Client: The target is a BMC domain-containing protein from Bacillaceae: MKRSLGLIEVIGTVTAMIAIDAMSKHAFVEVIKVEEAGSGLLTIMIEGDLASVQAALEVGATQASHHGEVVTMKSIPKPDDKMYGKLIPDKEGDSA

The starting nanobody is: QVQLQESGGGLVQPGGSLRLSCAASGSITSKNLVGWYRQAPGKQREPVAISVTSDNTIYAEPVKGRFTISRDNAQNKVYLQMNSLKPEDTAVYYCWLNDQPTRSDSWGQGTQVTVSS

Backbone model:
Amino acid sequence: MKRSLGLIEVIGTVTAMIAIDAMSKHAFVEVIKVEEAGSGLLTIMIEGDLASVQAALEVGATQASHHGEVVTMKSIPKPDDKMYGKLIPDKEGDSA
Amino acid sequence: QVQLQESGGGLVQPGGSLRLSCAASGSITSKNLVGWYRQAPGKQREPVAISVTSDNTIYAEPVKGRFTISRDNAQNKVYLQMNSLKPEDTAVYYCWLNDQPTRSDSWGQGTQVTVSS
Repeated sequence: MKRSLGLIEVIGTVTAMIAIDAMSKHAFVEVIKVEEAGSGLLTIMIEGDLASVQAALEVGATQASHHGEVVTMKSIPKPDDKMYGKLIPDKEGDSA
Repeated sequence: QVQLQESGGGLVQPGGSLRLSCAASGSITSKNLVGWYRQAPGKQREPVAISVTSDNTIYAEPVKGRFTISRDNAQNKVYLQMNSLKPEDTAVYYCWLNDQPTRSDSWGQGTQVTVSS
């Protein structure tokens, strides 16, 4: 089942970790990836149903903004397979 | 609910190394976030390292390059390798696991790390 994606971009690693912590406790969303895009910008990706993704992004941004800068937030309702692959190219990379 | 128990803390001189271990009472899966937090005297608990997957990790800036989080799925353990320790790393270190499907947090009891000459 394909779920909606959420993205939040922040400046600084502790700010990102605060966002991850806040979002991991909210609604039925799953933190699926954190990626450093350069210049101190970090992108955290979550997935869940659209309402849950939007609510989690708000909570994550609120908590992160107490520590640092939130640059962008987006939700992507049910991305198609090609878009999903571009956003999450390293799907769950457990090389167990 | 998964129970967590840390070990490996202690007294170490500046520049030394410690390896913290966290034993989980249940399976650690790809749906689990795992991490380490720390709390210094008089301060709030703060994140140190978070592992989203075995290959996707993030570190607080003061520890980046010095600390390494890892998982051992076969033994249900999480580790924190701490190198080049400094007095400001003195804190109680807590293992953390979030089971994302159930949105439940588990915390260990903490292990003291003291970096002093």

How does it sit?

Consultant: All structures and binding effects here are model predictions, with no experiment behind them. Numbering is sequential along each chain, not by an antibody scheme.

The binder's Pro47, Ile50 and Ile58 pack around Met17 on a target helix, while CDR2 also lies along the target's Val31 to Val34 strand. CDR1 reaches the target's Glu30, and CDR3 spans its Ser24 to Val31 stretch. Each candidate is compared with the reference, the best design so far.

Client: What's the likely effect of Thr53→Ser/Ile58→Gly/Asn98→Leu?

Consultant: Likely no real change in binding, so the reference stays. In CDR2, position 53 leaves the target's Glu92, and Gly58 gives up packing on its Thr13, Met17, Val34 and Leu42. Leu98 in CDR3 only grazes the target. The binder shifts, bringing its Tyr37 onto the target's Met17, and such new contacts may compensate.

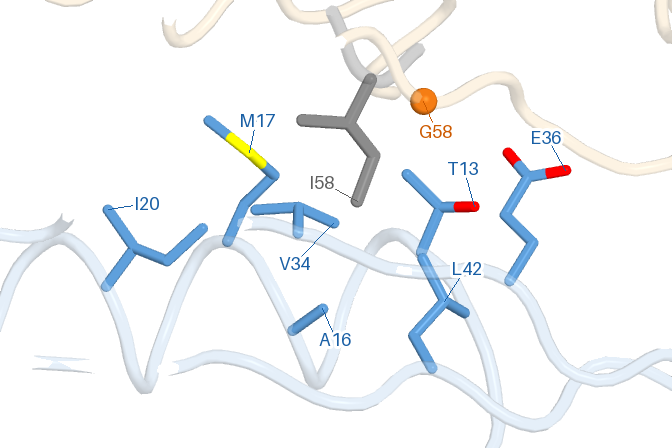
Ile58→Gly near the target's Thr13, Met17, Val34 and Leu42, with the old side chain gray, the new orange and target residues blue. Here and below, any dashes link polar atoms that lie close in one sampled model; the text counts only contacts that most of the models share.

Client: Would Gln100→Leu leave binding unaffected?

Consultant: No, predicted binding drops sharply, with no reliable pose. Gln100 in CDR3 packs on the target's Glu30 and Val31 and hydrogen-bonds to the Val31 backbone. Leucine's side chain cannot make that bond, which probably explains the loss.

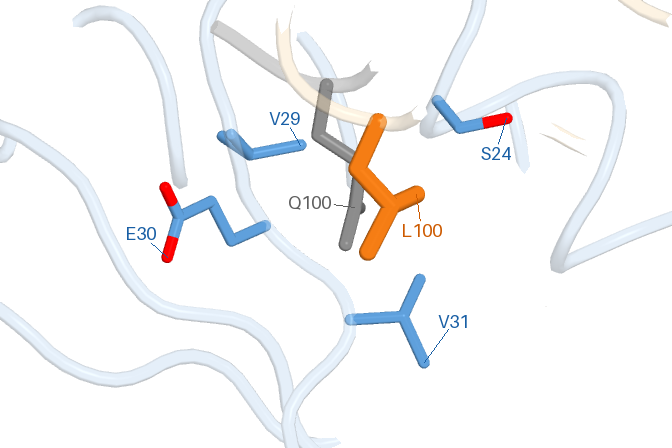
Gln100→Leu beside the target's Glu30 and Val31.

Client: Does Thr53→Phe/Gln100→Phe bind more tightly or more loosely than the reference?

Consultant: Far more loosely, by prediction, and its placement is uncertain. Gln100's amide is gone again, which may be enough, though a ring where Thr53 meets the target's Glu92 could also contribute.

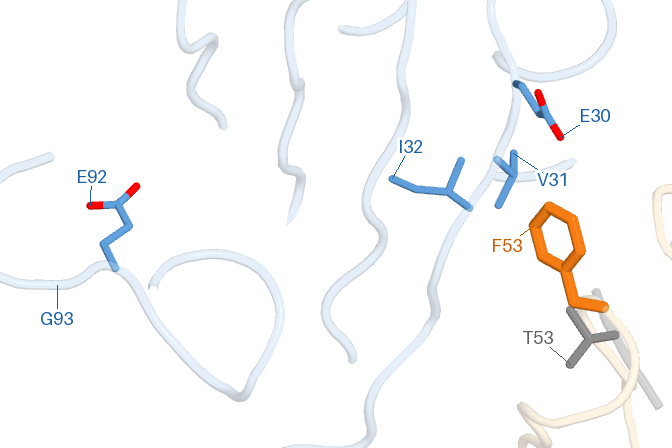
Thr53→Phe near the target's Ile32 and Glu92.

Client: What should we expect from Val52→Gln?

Consultant: Likely a loss in binding, with no dependable pose. Val52 in CDR2 rests on the target's Val31 and Ile32, nonpolar neighbors that presumably suit a longer, polar side chain poorly.

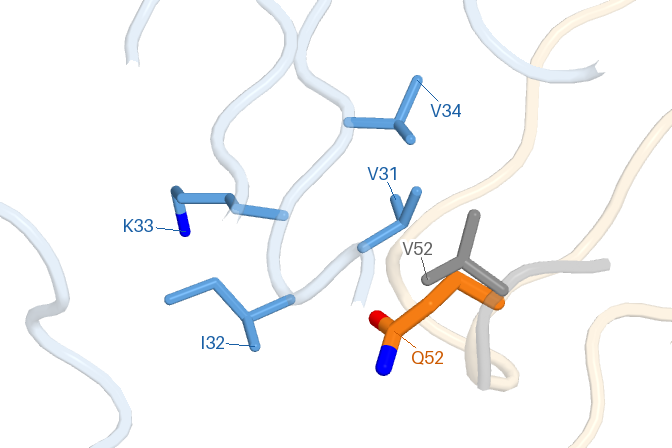
Val52→Gln against the target's Val31 and Ile32.

Client: Is binding unchanged by Lys31→Arg?

Consultant: No, it is predicted to rise, and this becomes the reference. Arg31 in CDR1 keeps lysine's salt bridge to the target's Glu30. No contact is added, but its broad guanidinium group may pair better with the carboxylate.

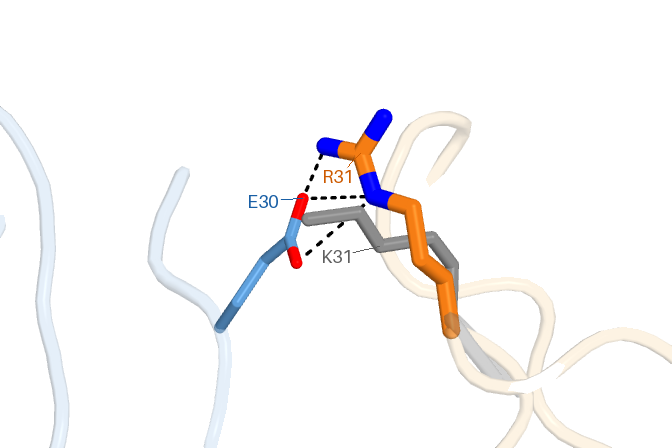
Lys31→Arg facing the target's Glu30.

Client: Is Arg31→Ser tighter or looser?

Consultant: Much looser in the model, which finds no convincing pose. Short, neutral serine cannot form a salt bridge with the target's Glu30, suggesting that this charge pair is an anchor.

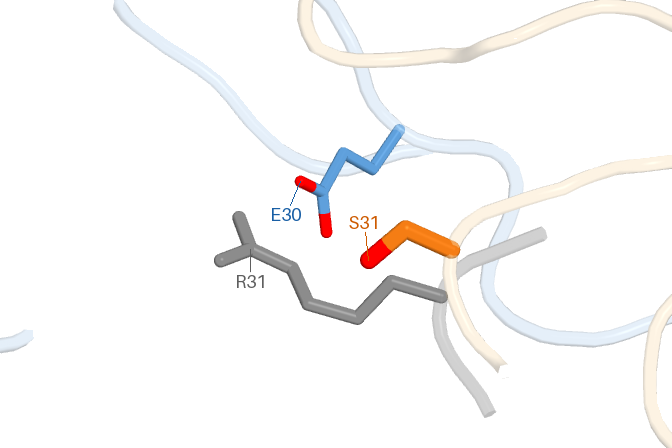
Arg31→Ser facing the target's Glu30.

Client: What's the likely effect of Arg103→Ile?

Consultant: Likely a large loss, leaving the pose unresolved. Arg103 in CDR3 lies on the target's Ala27 and Phe28 loop. Isoleucine could offer packing, but lacks the reach and positive tip this loop may prefer.

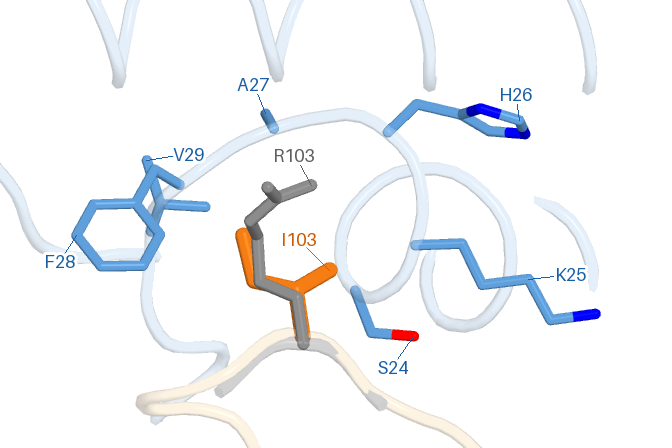
Arg103→Ile by the target's Ala27 and Phe28.

Client: Would Leu33→Phe/Asp105→Asn leave binding as it is?

Consultant: No, computed binding falls steeply, without a settled pose. A ring may crowd the spot where CDR1's Leu33 meets the target's Val31. In CDR3, neutralizing Asp105 removes a like charge near the target's Asp21, but also a salt bridge to its Lys25. Either replacement could be responsible.

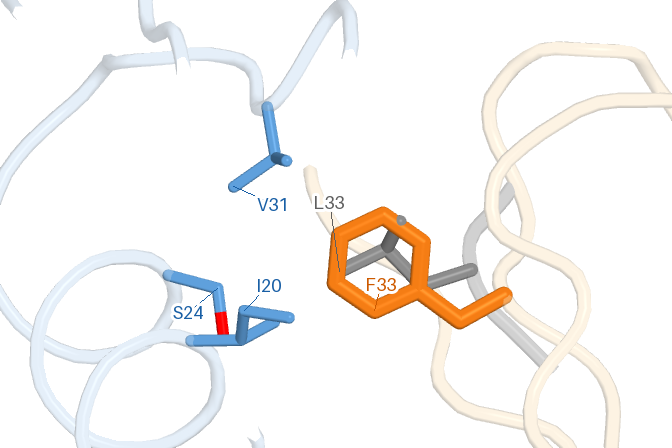
Leu33→Phe near the target's Ile20, Ser24 and Val31.

Client: Does Gln100→Asn tighten or loosen binding?

Consultant: It is predicted to loosen it greatly, and no trustworthy pose emerges. The amide survives, but one carbon shorter it probably cannot reach the target's Val31 backbone. Length seems to matter alongside polarity.

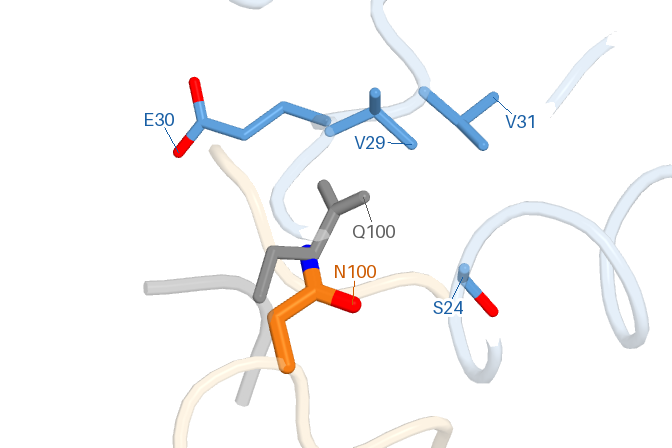
Gln100→Asn beside the target's Glu30 and Val31.

Client: What does Asp55→Phe do?

Consultant: It likely weakens binding. Asp55 in CDR2 only brushes the target's Gly93, and phenylalanine finds no lasting partner. The contacts don't explain the loss.

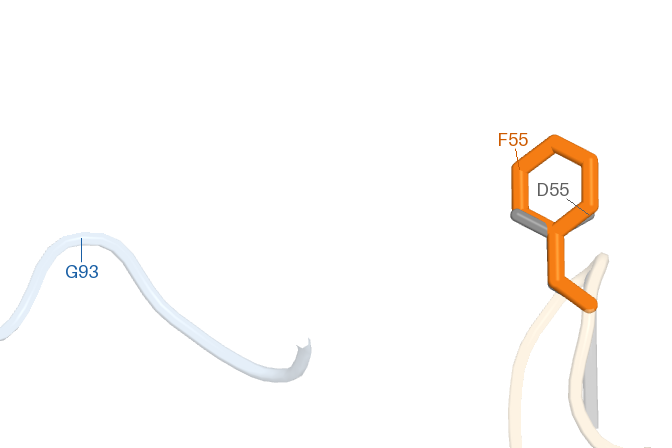
Asp55→Phe near the target's Gly93.

Client: Is binding indifferent to Asp55→Ser/Gln100→Leu/Arg103→Leu?

Consultant: No, a large drop is expected, with no credible pose. Leu100 already fares this badly alone, probably by losing the bond to the target's Val31, so we learn little about its companions.

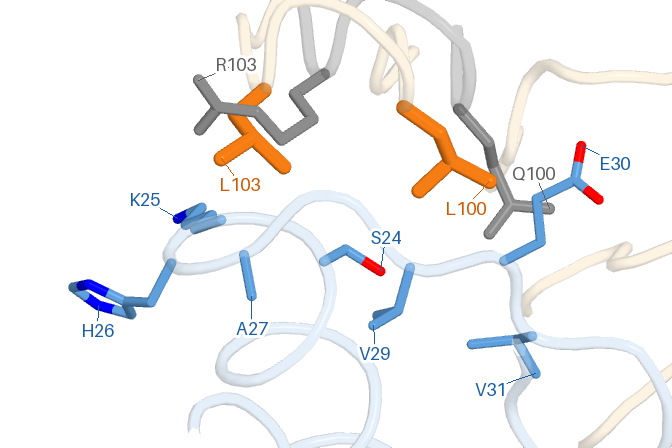
Arg103→Leu and Gln100→Leu along the target's Ser24 to Val31 stretch.

Client: Does Val52→Ile/Arg103→Lys bind more tightly or more loosely?

Consultant: More tightly, by prediction, and both carry into the new reference. Ile52 keeps the target's Val31 and Ile32 and extends to its Ile20 and Val34. Lys103 trades packing for hydrogen bonds to the target backbone at Ser24, Ala27 and Val29, where carbonyls would suit its ammonium tip. Either or both may supply the gain.

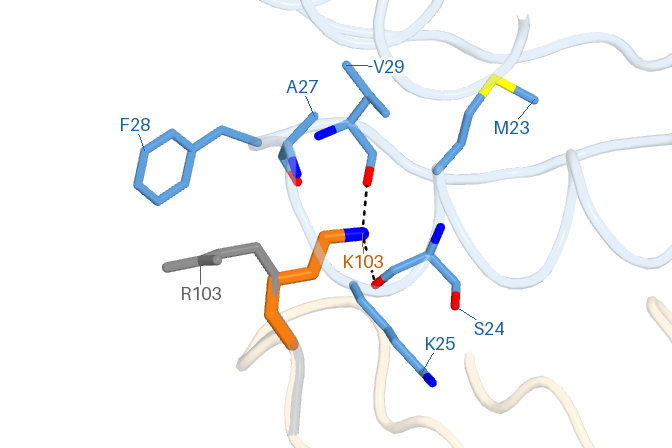
Arg103→Lys by the target's Ser24, Ala27 and Val29.

Client: What's the likely effect of Leu33→Met/Ile52→Tyr/Pro101→Met?

Consultant: Likely a heavy loss, and the pose is unclear. Tyrosine may overfill Ile52's nonpolar niche. Met33 also alters the packing on the target's Val31, and replacing Pro101, which skims the target's Glu30, may slacken CDR3. Their shares cannot be separated.

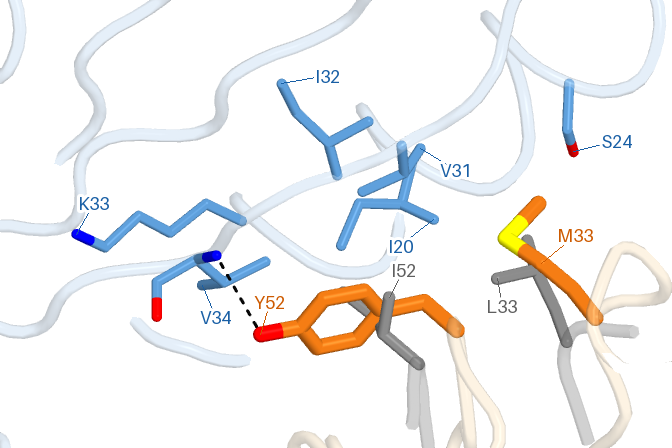
Ile52→Tyr and Leu33→Met near the target's Ile20 and Val31 to Val34.

Client: Would Ile50→Leu/Ile52→Val/Lys103→Asp leave binding unaffected?

Consultant: No, modelled binding falls a long way, with no firm placement. Valine served at 52 earlier, so suspicion falls on the others. Asp103 would offer negative charge to the target's backbone carbonyls, while Leu50 reshapes CDR2's contact with the target's Met17 and Ile20.

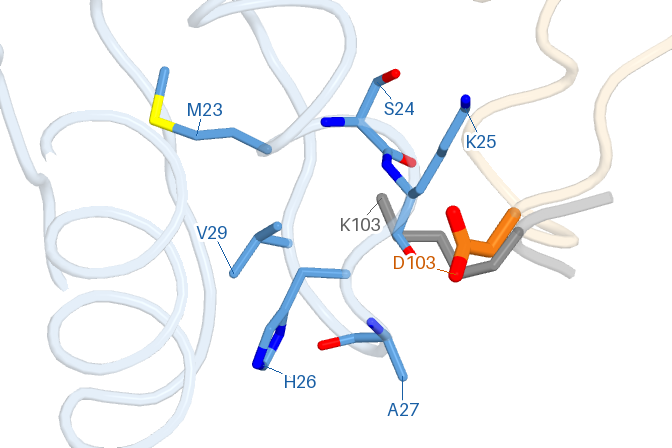
Lys103→Asp by the target's Ser24, Ala27 and Val29.

Client: Is Ile58→Glu tighter or looser than the reference?

Consultant: Looser, the model predicts. Glu58 still packs on the target's Thr13, Met17 and Leu42, but loses its Val34 and approaches its Glu36. Since glycine was tolerated here in a combination, the ill-placed charge seems a likelier cause than lost packing.

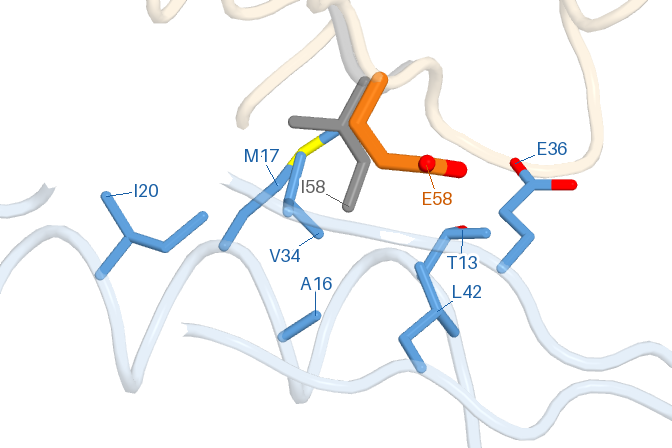
Ile58→Glu among the target's Thr13, Met17, Glu36 and Leu42.

Client: What should we expect from Asn32→Thr/Asn98→Ile/Asp99→Asn?

Consultant: Likely a gain, and all three enter the reference. Ile98 exchanges a hydrogen bond to the target's Ser24 backbone for packing on Ser24 and Lys25. Positions 32 and 99 have no stable target contact before or after. The gain comes despite Asp105 losing its salt bridge, along with its nearness to the target's Asp21, and Leu33 leaving the target's Val31. Ile98 is a plausible cause, but is not isolated.

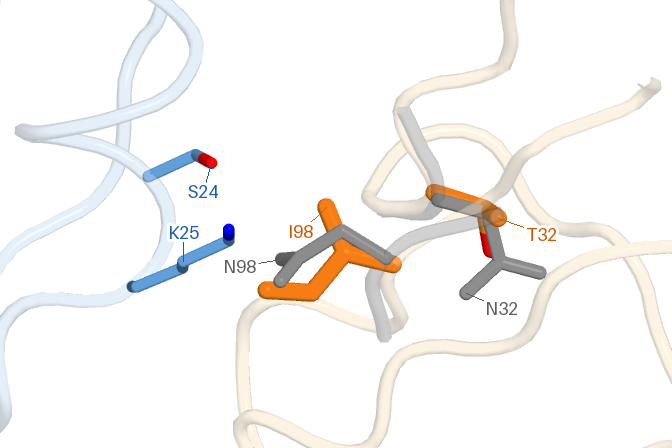
Asn98→Ile and Asn32→Thr, with the target's Ser24 and Lys25.

Client: Is binding unchanged by Ile98→Asp?

Consultant: No, it is predicted to drop sharply. Asp98 hydrogen-bonds to the target's Ser24 but gives up the packing, and the binder's Gln100 and Lys103 lose contacts too. Neutral asparagine was workable here, so the charge, a helical turn from the target's Asp21, may be the trouble.

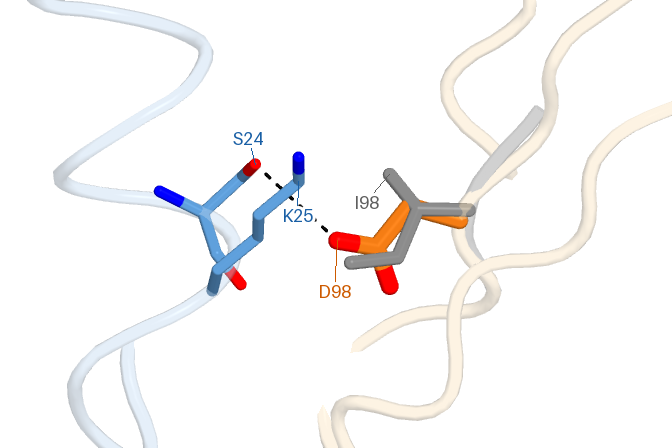
Ile98→Asp beside the target's Ser24 and Lys25.

Client: Which design comes out best overall?

Consultant: The one carrying Lys31→Arg/Asn32→Thr/Val52→Ile/Asn98→Ile/Asp99→Asn/Arg103→Lys. It is predicted to bind far better than the start, with a confidently modelled interface.

Its sequence is: QVQLQESGGGLVQPGGSLRLSCAASGSITSRTLVGWYRQAPGKQREPVAISITSDNTIYAEPVKGRFTISRDNAQNKVYLQMNSLKPEDTAVYYCWLINQPTKSDSWGQGTQVTVSS

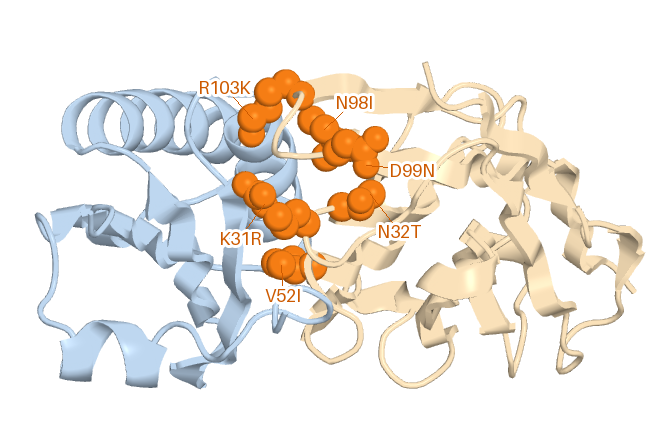
The final complex, target pale blue and binder pale orange, with side chains that differ from the start as orange spheres.

Client: What does this target want from a binder?

Consultant: The predictions favor polar anchors beside a nonpolar patch. The anchors are Arg31 for the target's Glu30, Gln100 for its Val31 backbone, and a long positive side chain at 103, lysine in the best design, for the backbone around its Ser24 to Val29.

For the patch, they favor the binder's Pro47, Ile50 and Ile58 around the target's Met17, a branched aliphatic residue at 52 on its Val31 to Val34 strand, and Ile98 against its Ser24 and Lys25. Alongside, the binder's Tyr37, Asn56 and Lys64 meet the target's Asp21, Val34 and Glu36 respectively, though their importance is untested.

The predictions argue against shortening Gln100 or making it nonpolar, removing the positive charge at 31 or 103, glutamine at 52, phenylalanine at 55, and acidic side chains at 58 or 98.